User: The target is the zinc finger CHC2-type domain-containing protein, and the binder is a nanobody, numbered sequentially along its chain.

Target: MIASNRLRHARFRRTTIDFAAVNRVALPHLEPLCRRWLPGGRRIGAEWVCGNLRGEAGQSCKVNLRTGRWADFAAGQGGGDPVSLAAAVAGIGQAEAARNLARMLDIKVGGGW

Starting binder: QWQLVESGGGLVQAGGSLRLSCTASGFEIEDYDMGWYRQTAGNEREWVAFIFEDGSTNYADSVKGRFTISRDNAKNTVYLQMNSLKPEDTAVYYCATLGDPYRGNWFPKFYWGQGTPVTVSS

Backbone model:
Amino acid sequence: MIASNRLRHARFRRTTIDFAAVNRVALPHLEPLCRRWLPGGRRIGAEWVCGNLRGEAGQSCKVNLRTGRWADFAAGQGGGDPVSLAAAVAGIGQAEAARNLARMLDIKVGGGW
Amino acid sequence: QWQLVESGGGLVQAGGSLRLSCTASGFEIEDYDMGWYRQTAGNEREWVAFIFEDGSTNYADSVKGRFTISRDNAKNTVYLQMNSLKPEDTAVYYCATLGDPYRGNWFPKFYWGQGTPVTVSS
């Protein structure tokens, strides 16, 4: 499929993603993001606590709001940063989640607003 | 067109106070989580304070006890009362919100203002 190869090649050449920068810039926004993504949860100390990644109430899913580390113990999933959380919540790959976070937060190469 | 306009910044001596204002247009602030952030030259923006839709608040450790975030929904305005100011509080202060409460959007547009500069001299 010529069109398929051209699209994959173009995407590869255009998607150099600085995951560390996206995660660093997203981290200060994590509490408002968790309130939107996981609406049945509550802040308890430095953690957002809910039942699962669908955002239902409960205590078996936790996100550390200072570090971005998270775990959904009932589902046996976890991650270390806001990009991985976004990917898991939205059901998409981490590269796509990073691009969406960068767009949402107006992240530019080199870090700053 | 959603807009956020910050005001109230300026030059103040250490130990002094300032009150920043953020007036929103195009949406009702009572329906959204609102925040204050700040940025110094050459550094990344840091969060300062949040006021959430339900009225609850959170503060960065560096400002806790000195800064108070509040809102006046009738004026569509969020405030940051800054007391006991230190030279380390020198920054450009930004008001911000995640827009569009549509539930199917995991990555809503982020809105922020132009910033209001605060300089705290010793």

All structures and outcomes here are computed predictions, so real binding may differ.

The first step swaps binder Pro101 to Lys and Pro108 to Asp. Is this a stronger or weaker binder than the start?

Advisor: Stronger, by prediction, so it becomes the incumbent, the design that later swaps build on. Both positions lie in the CDR3 loop. Pro108 rests against target Arg36, whereas Asp108 makes a backbone hydrogen bond with it. Pro101 grazes Arg36, and Lys101 finds no lasting partner. Binder Leu98 and Trp106 also gain backbone bonds to that arginine, but neither swap can take the credit alone.

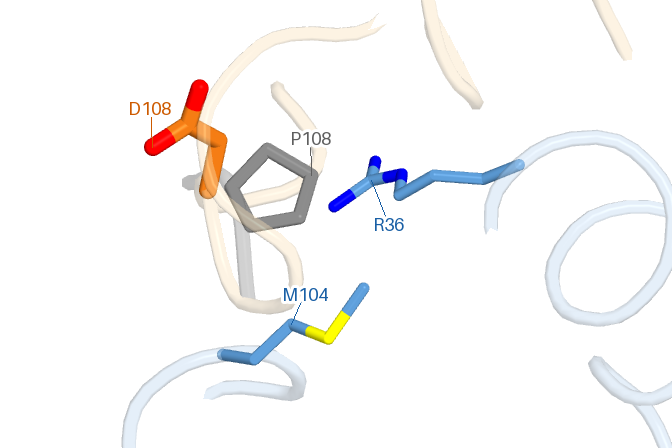
Pro108 to Asp beside target Arg36 and Met104, with the old side chain gray, the new one orange and target residues blue. In every panel, a dashed line is a polar contact in that particular model; a bond that most other predictions lack is treated as absent in the text.

User: Does the Phe107 to Leu variant outperform the incumbent?

Advisor: No, it is predicted to underperform badly. Phe107 in CDR3 nestles among target Trp37, Ala86, Ala90, Ile92, Asn100, Leu101 and Met104. With leucine, the binder has no reliable placement. This largely hydrophobic pocket probably needs the bulk of the ring.

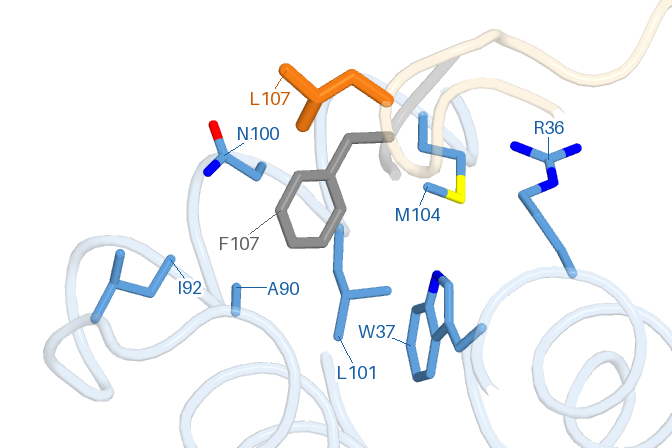
Phe107 to Leu among target residues including Trp37, Ile92, Leu101 and Met104.

User: Is Trp106 to Glu better, worse or the same for binding?

Advisor: Far worse, as modelled. Trp106 in CDR3 lies against target Trp37, Val89 and Ala90. Glutamate keeps the contact and backbone bond with Trp37, but loses Val89, Ala90 and the backbone bond to target Arg36. A negative charge may be costly beside this nonpolar patch.

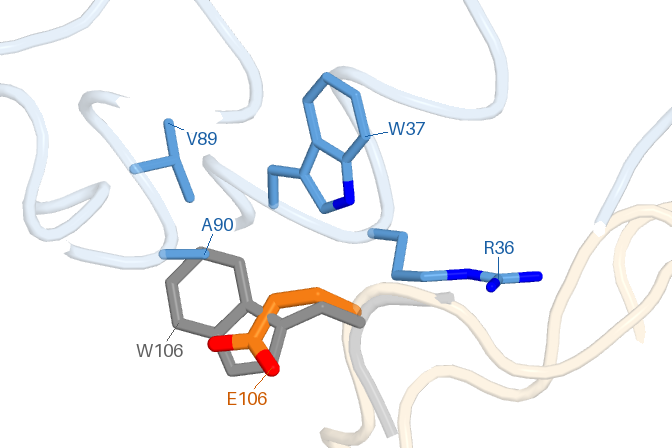
Trp106 to Glu with target Arg36, Trp37, Val89 and Ala90.

User: Would swapping Phe110 to Gln improve our hit?

Advisor: No, it is a predicted setback. Phe110 in CDR3 contacts target His29, Leu33, Met104 and Leu105. The variant docks differently, its glutamine just brushing target Gly76. A polar amide seems a poor substitute on that mostly greasy helical surface.

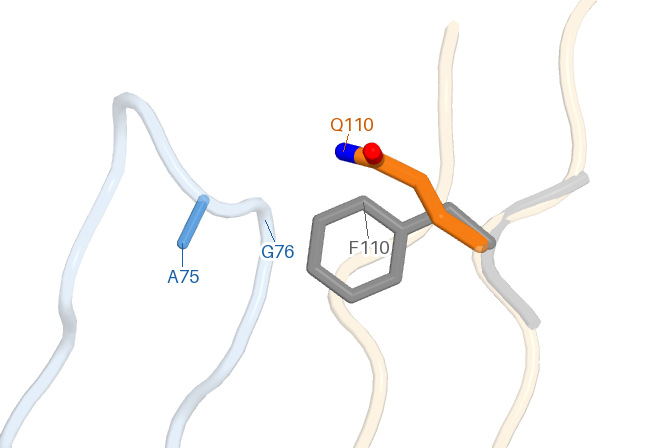
Phe110 to Gln near target Ala75 and Gly76, with the old binder laid onto the new pose.

User: Before I order Leu98 to Phe with Phe107 to Leu, does the pair hurt binding?

Advisor: Yes, predicted binding suffers greatly. Leu98 in CDR3 touches target Pro32 and makes a backbone bond to target Arg36, while binder Phe107 fills its pocket. No dependable complex emerges after the swaps. Leu107 is already very damaging alone, so the effect of Phe98 is unclear.

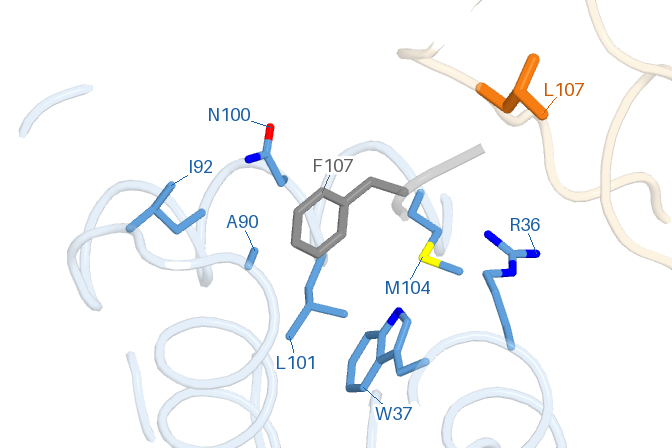
Phe107 to Leu, laid onto the earlier pose, near target Trp37, Ala90, Ile92 and Met104.

User: Is Phe52 to Val with Trp106 to Met harmful or helpful?

Advisor: Very harmful, the prediction suggests. Phe52 in CDR2 covers target Glu31, Pro32 and Arg35, and binder Trp106 covers the patch around target Trp37. The variant cannot be placed with confidence. Losing aromatic surface could be the cause, though this step cannot divide the blame.

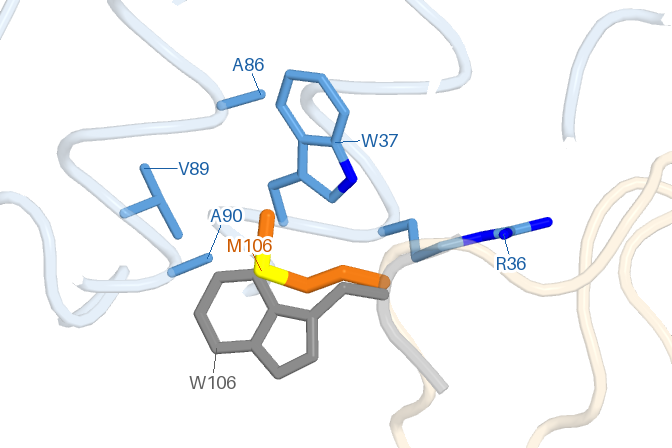
Trp106 to Met with target Arg36, Trp37, Ala86, Val89 and Ala90.

User: Is the Asn58 to Leu variant stronger or weaker than the incumbent?

Advisor: Much weaker, by prediction. Asn58 in CDR2 hydrogen bonds to target Glu31 and leans on target Arg43. Leucine leaves the docking uncertain, plausibly because its side chain cannot hydrogen bond and sits poorly between charged residues.

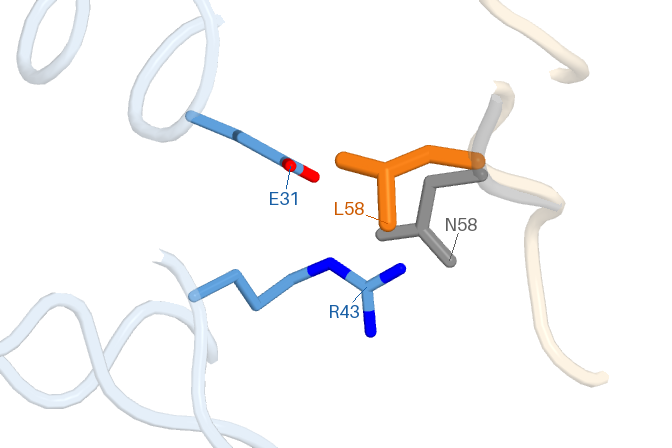
Asn58 to Leu, laid onto the earlier pose, beside target Glu31 and Arg43.

User: Does Phe50 to Met with Ser56 to Thr outperform the incumbent?

Advisor: No, it is expected to fall far short. In CDR2, Phe50 presses on target Glu31 and Pro32, and binder Ser56 hydrogen bonds to target Arg35. Although methionine stays hydrophobic and threonine keeps a hydroxyl, no convincing arrangement results. Either swap, or both, could be responsible.

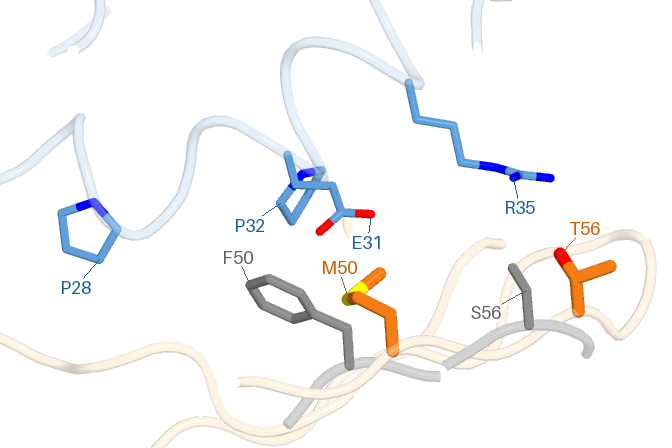
Phe50 to Met and Ser56 to Thr with target Pro28, Glu31, Pro32 and Arg35.

User: Is Phe110 to His better, worse or the same?

Advisor: Far worse, as computed. Histidine offers a ring to the surface around target Met104 and Leu105, yet the binder finds no settled position. Its smaller, more polar ring apparently cannot stand in for phenylalanine.

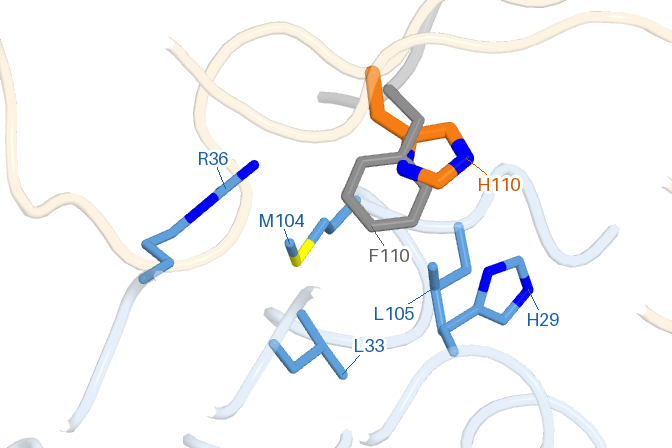
Phe110 to His, laid onto the earlier pose, near target His29, Leu33, Met104 and Leu105.

User: Would Phe50 to Glu improve on the incumbent?

Advisor: No, a large setback is predicted. The ring covering target Glu31 and Pro32 is gone, and no trustworthy docking remains. Besides removing hydrophobic surface, glutamate may repel Glu31.

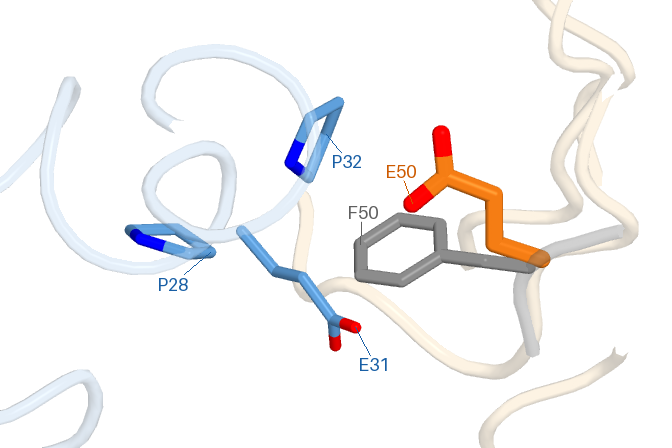
Phe50 to Glu, laid onto the earlier pose, beside target Pro28, Glu31 and Pro32.

User: Does Leu98 to Pro with Trp106 to Pro hurt binding?

Advisor: Yes, modelled binding suffers severely. Both original residues make backbone bonds to target Arg36, and the variant has no clear binding mode. Proline restricts the backbone and lacks an amide hydrogen, so the pair might distort CDR3, but neither swap is isolated here.

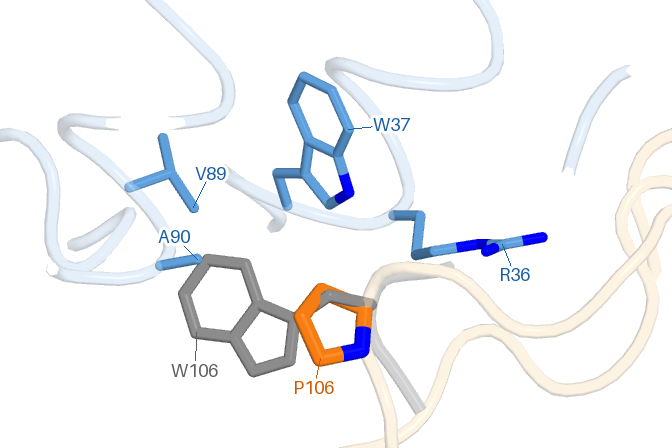
Trp106 to Pro with target Arg36, Trp37, Val89 and Ala90.

User: Is Asp33 to Phe harmful or helpful?

Advisor: Helpful, according to the prediction, and Phe33 joins Lys101 and Asp108 in the new incumbent. Asp33 in CDR1 only skims target Arg35, whereas phenylalanine settles against target Pro32. Aromatic rings pair well with proline, and this one probably extends the cover from binder Phe50 and Phe52. Backbone bonds to target Arg36 also shift, with binder Gly99 gaining one while Trp106 and Asp108 lose theirs.

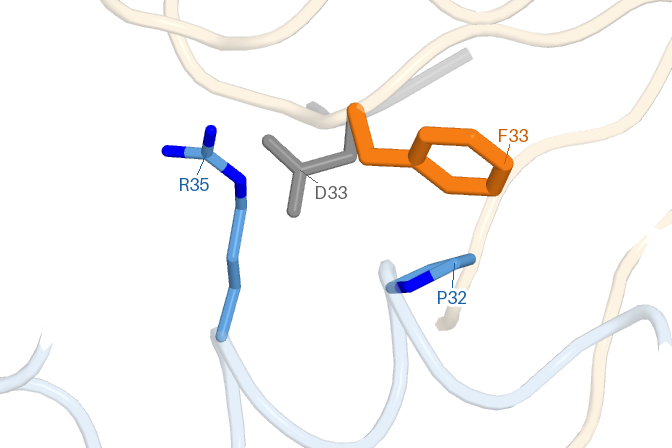
Asp33 to Phe beside target Pro32 and Arg35.

User: Is the Phe110 to Leu variant stronger or weaker than this incumbent?

Advisor: Much weaker, as modelled. The ring's contacts with target His29, Leu33, Met104 and Leu105 give way to an unresolved complex. Taken with glutamine and histidine, this suggests the site needs a side chain that is both large and nonpolar.

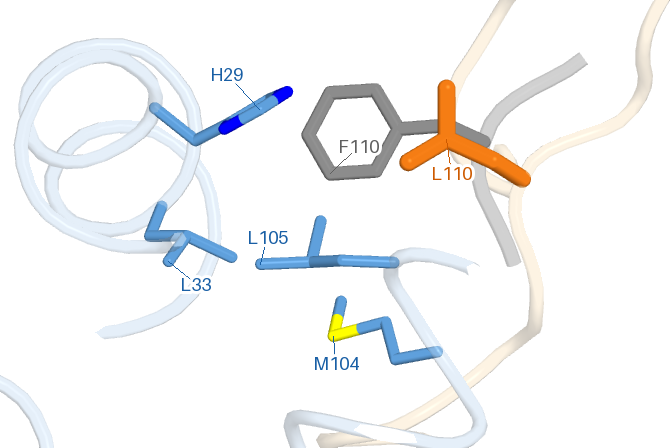
Phe110 to Leu with target His29, Leu33, Met104 and Leu105.

User: Does Phe50 to Thr with Phe110 to Pro outperform the incumbent?

Advisor: No, its predicted binding is far poorer. Without these two rings against the target's helices, the binder sits differently: Thr50 meets target Phe73, and binder Pro110 has no stable contact. That fits the earlier losses at both positions, without separating their effects.

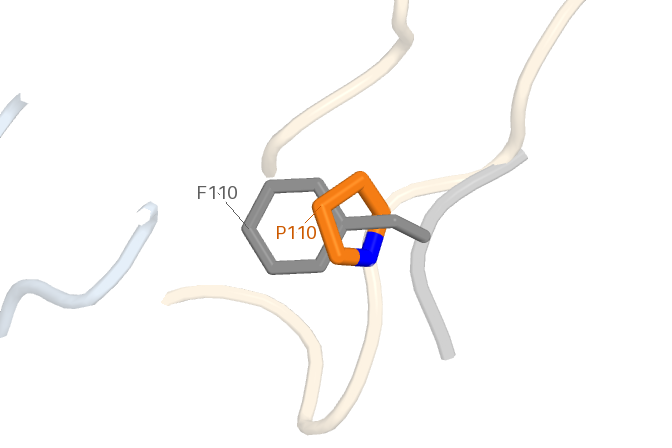
Phe110 to Pro, with the old binder laid onto the new pose and no target residue close enough to draw.

User: Is Trp106 to Pro alone better, worse or the same?

Advisor: About the same, by prediction, so the incumbent keeps Trp106. Proline gives up the packing against target Trp37, Val89 and Ala90 but retains the backbone bond to Trp37. The large ring therefore seems dispensable here. Glutamate's penalty may owe more to charge, although that step uses an earlier incumbent.

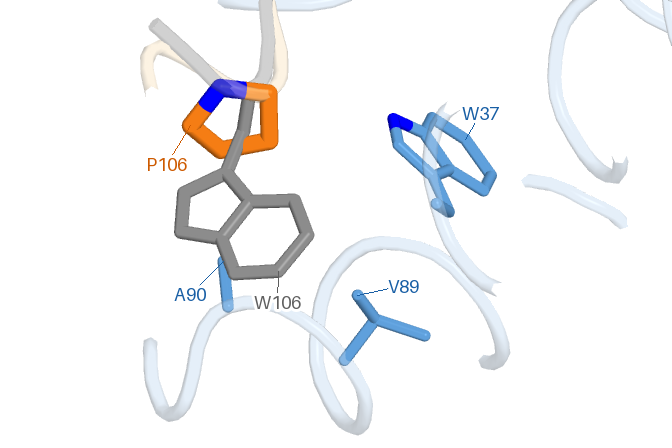
Trp106 to Pro beside target Trp37, Val89 and Ala90.

User: Would Gly99 to Glu improve our hit?

Advisor: No, it is a major computed setback. This CDR3 position keeps its backbone bond to target Arg36 while nearby contacts rearrange, so the contacts do not explain the drop. The loop may need glycine's small size or backbone freedom.

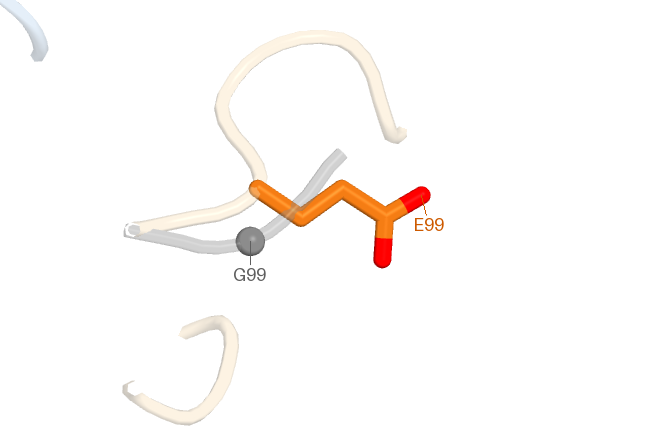
Gly99 to Glu, with no target residue close enough to draw.

User: Before Asp100 to Tyr goes on the order sheet, does it hurt binding?

Advisor: Yes, binding is expected to suffer. Asp100 in CDR3 hardly reaches target Arg36, while tyrosine gains a backbone bond to it, which does not account for the loss. Perhaps aspartate's negative charge is useful near that arginine.

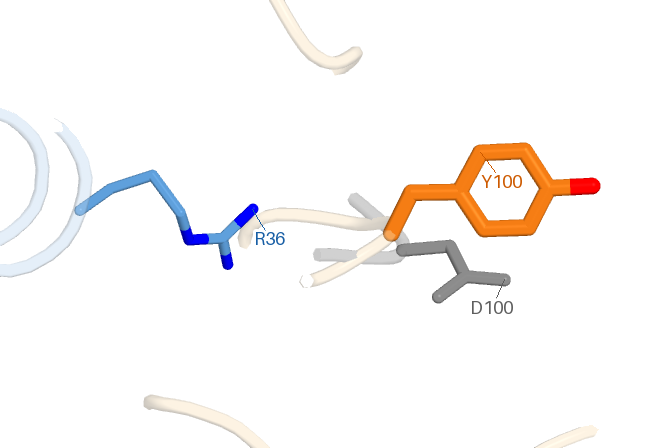
Asp100 to Tyr beside target Arg36.

User: Is Asp54 to Phe with Ser56 to Thr harmful or helpful?

Advisor: Very harmful, going by the prediction. These CDR2 residues hold target Arg35, the aspartate through a salt bridge and the serine through a hydrogen bond. Neither replacement stays in contact with the target. Losing that polar grip is the likely cause, though each swap's share is unknown.

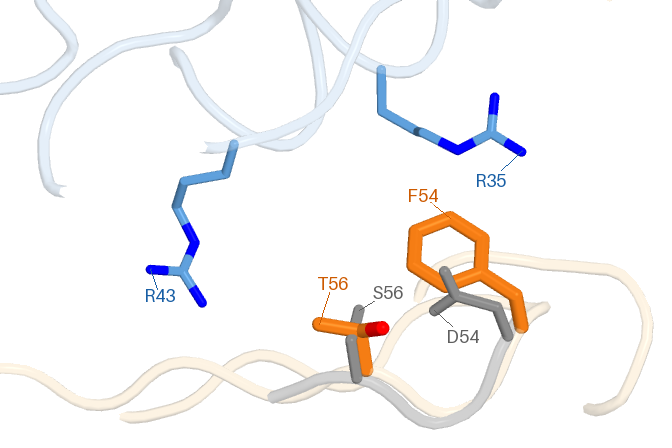
Asp54 to Phe and Ser56 to Thr with target Arg35 and Arg43.

User: Is the Asp108 to Pro variant stronger or weaker than the incumbent?

Advisor: Stronger, as predicted, so the starting proline returns in the new incumbent. Either residue only grazes target Arg36 and Met104. Elsewhere, binder Asp100 gains a backbone bond to target Arg36, and binder Phe110 loses touch with target Leu33. Direct contacts explain little, but proline may steady the loop.

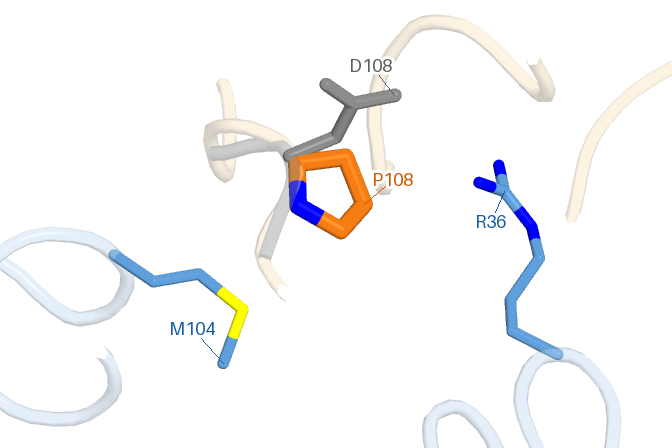
Asp108 to Pro beside target Arg36 and Met104.

User: Which design is best overall, and what does this target want from a binder?

Advisor: The best is this incumbent: QWQLVESGGGLVQAGGSLRLSCTASGFEIEDYFMGWYRQTAGNEREWVAFIFEDGSTNYADSVKGRFTISRDNAKNTVYLQMNSLKPEDTAVYYCATLGDKYRGNWFPKFYWGQGTPVTVSS

It carries Asp33 to Phe and Pro101 to Lys, has a confidently modelled interface, and is predicted to bind far better than the start. Since restoring Pro108 helps, Lys101 may explain the first step's gain, but it is never swapped alone and has no steady contact in this complex.

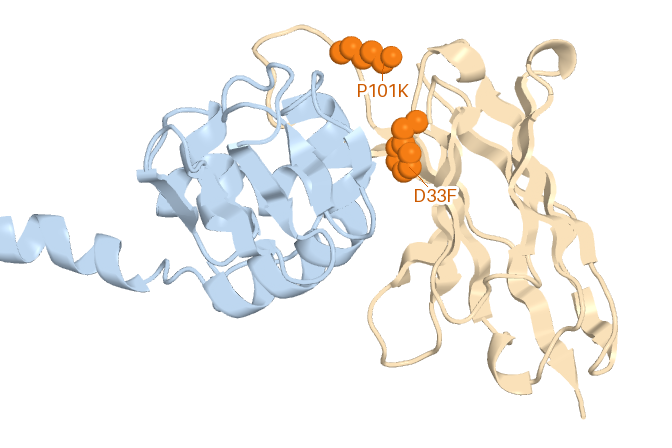
The whole final complex, target pale blue and binder pale orange, with the changed side chains Phe33 and Lys101 as orange spheres.

The predictions favor phenylalanines against the target's helices: binder Phe107 in the pocket by target Ile92 and Leu101, binder Phe110 against target His29, Met104 and Leu105, and binder Phe33, Phe50 and Phe52 around target Pro32. Charged target residues suit polar partners, with binder Asp54 and Ser56 at target Arg35, and binder Asn58 at target Glu31. The evidence for binder positions 52, 54 and 56 comes only from paired swaps.

They also favor a CDR3 that offers its backbone to target Arg36 and Trp37, keeping binder Gly99, Asp100 and Pro108, with tryptophan or proline at 106. They argue against shrinking the rings at binder positions 107 and 110, placing glutamate at 50, 99 or 106, and trading the polar contacts of CDR2 for hydrophobic side chains.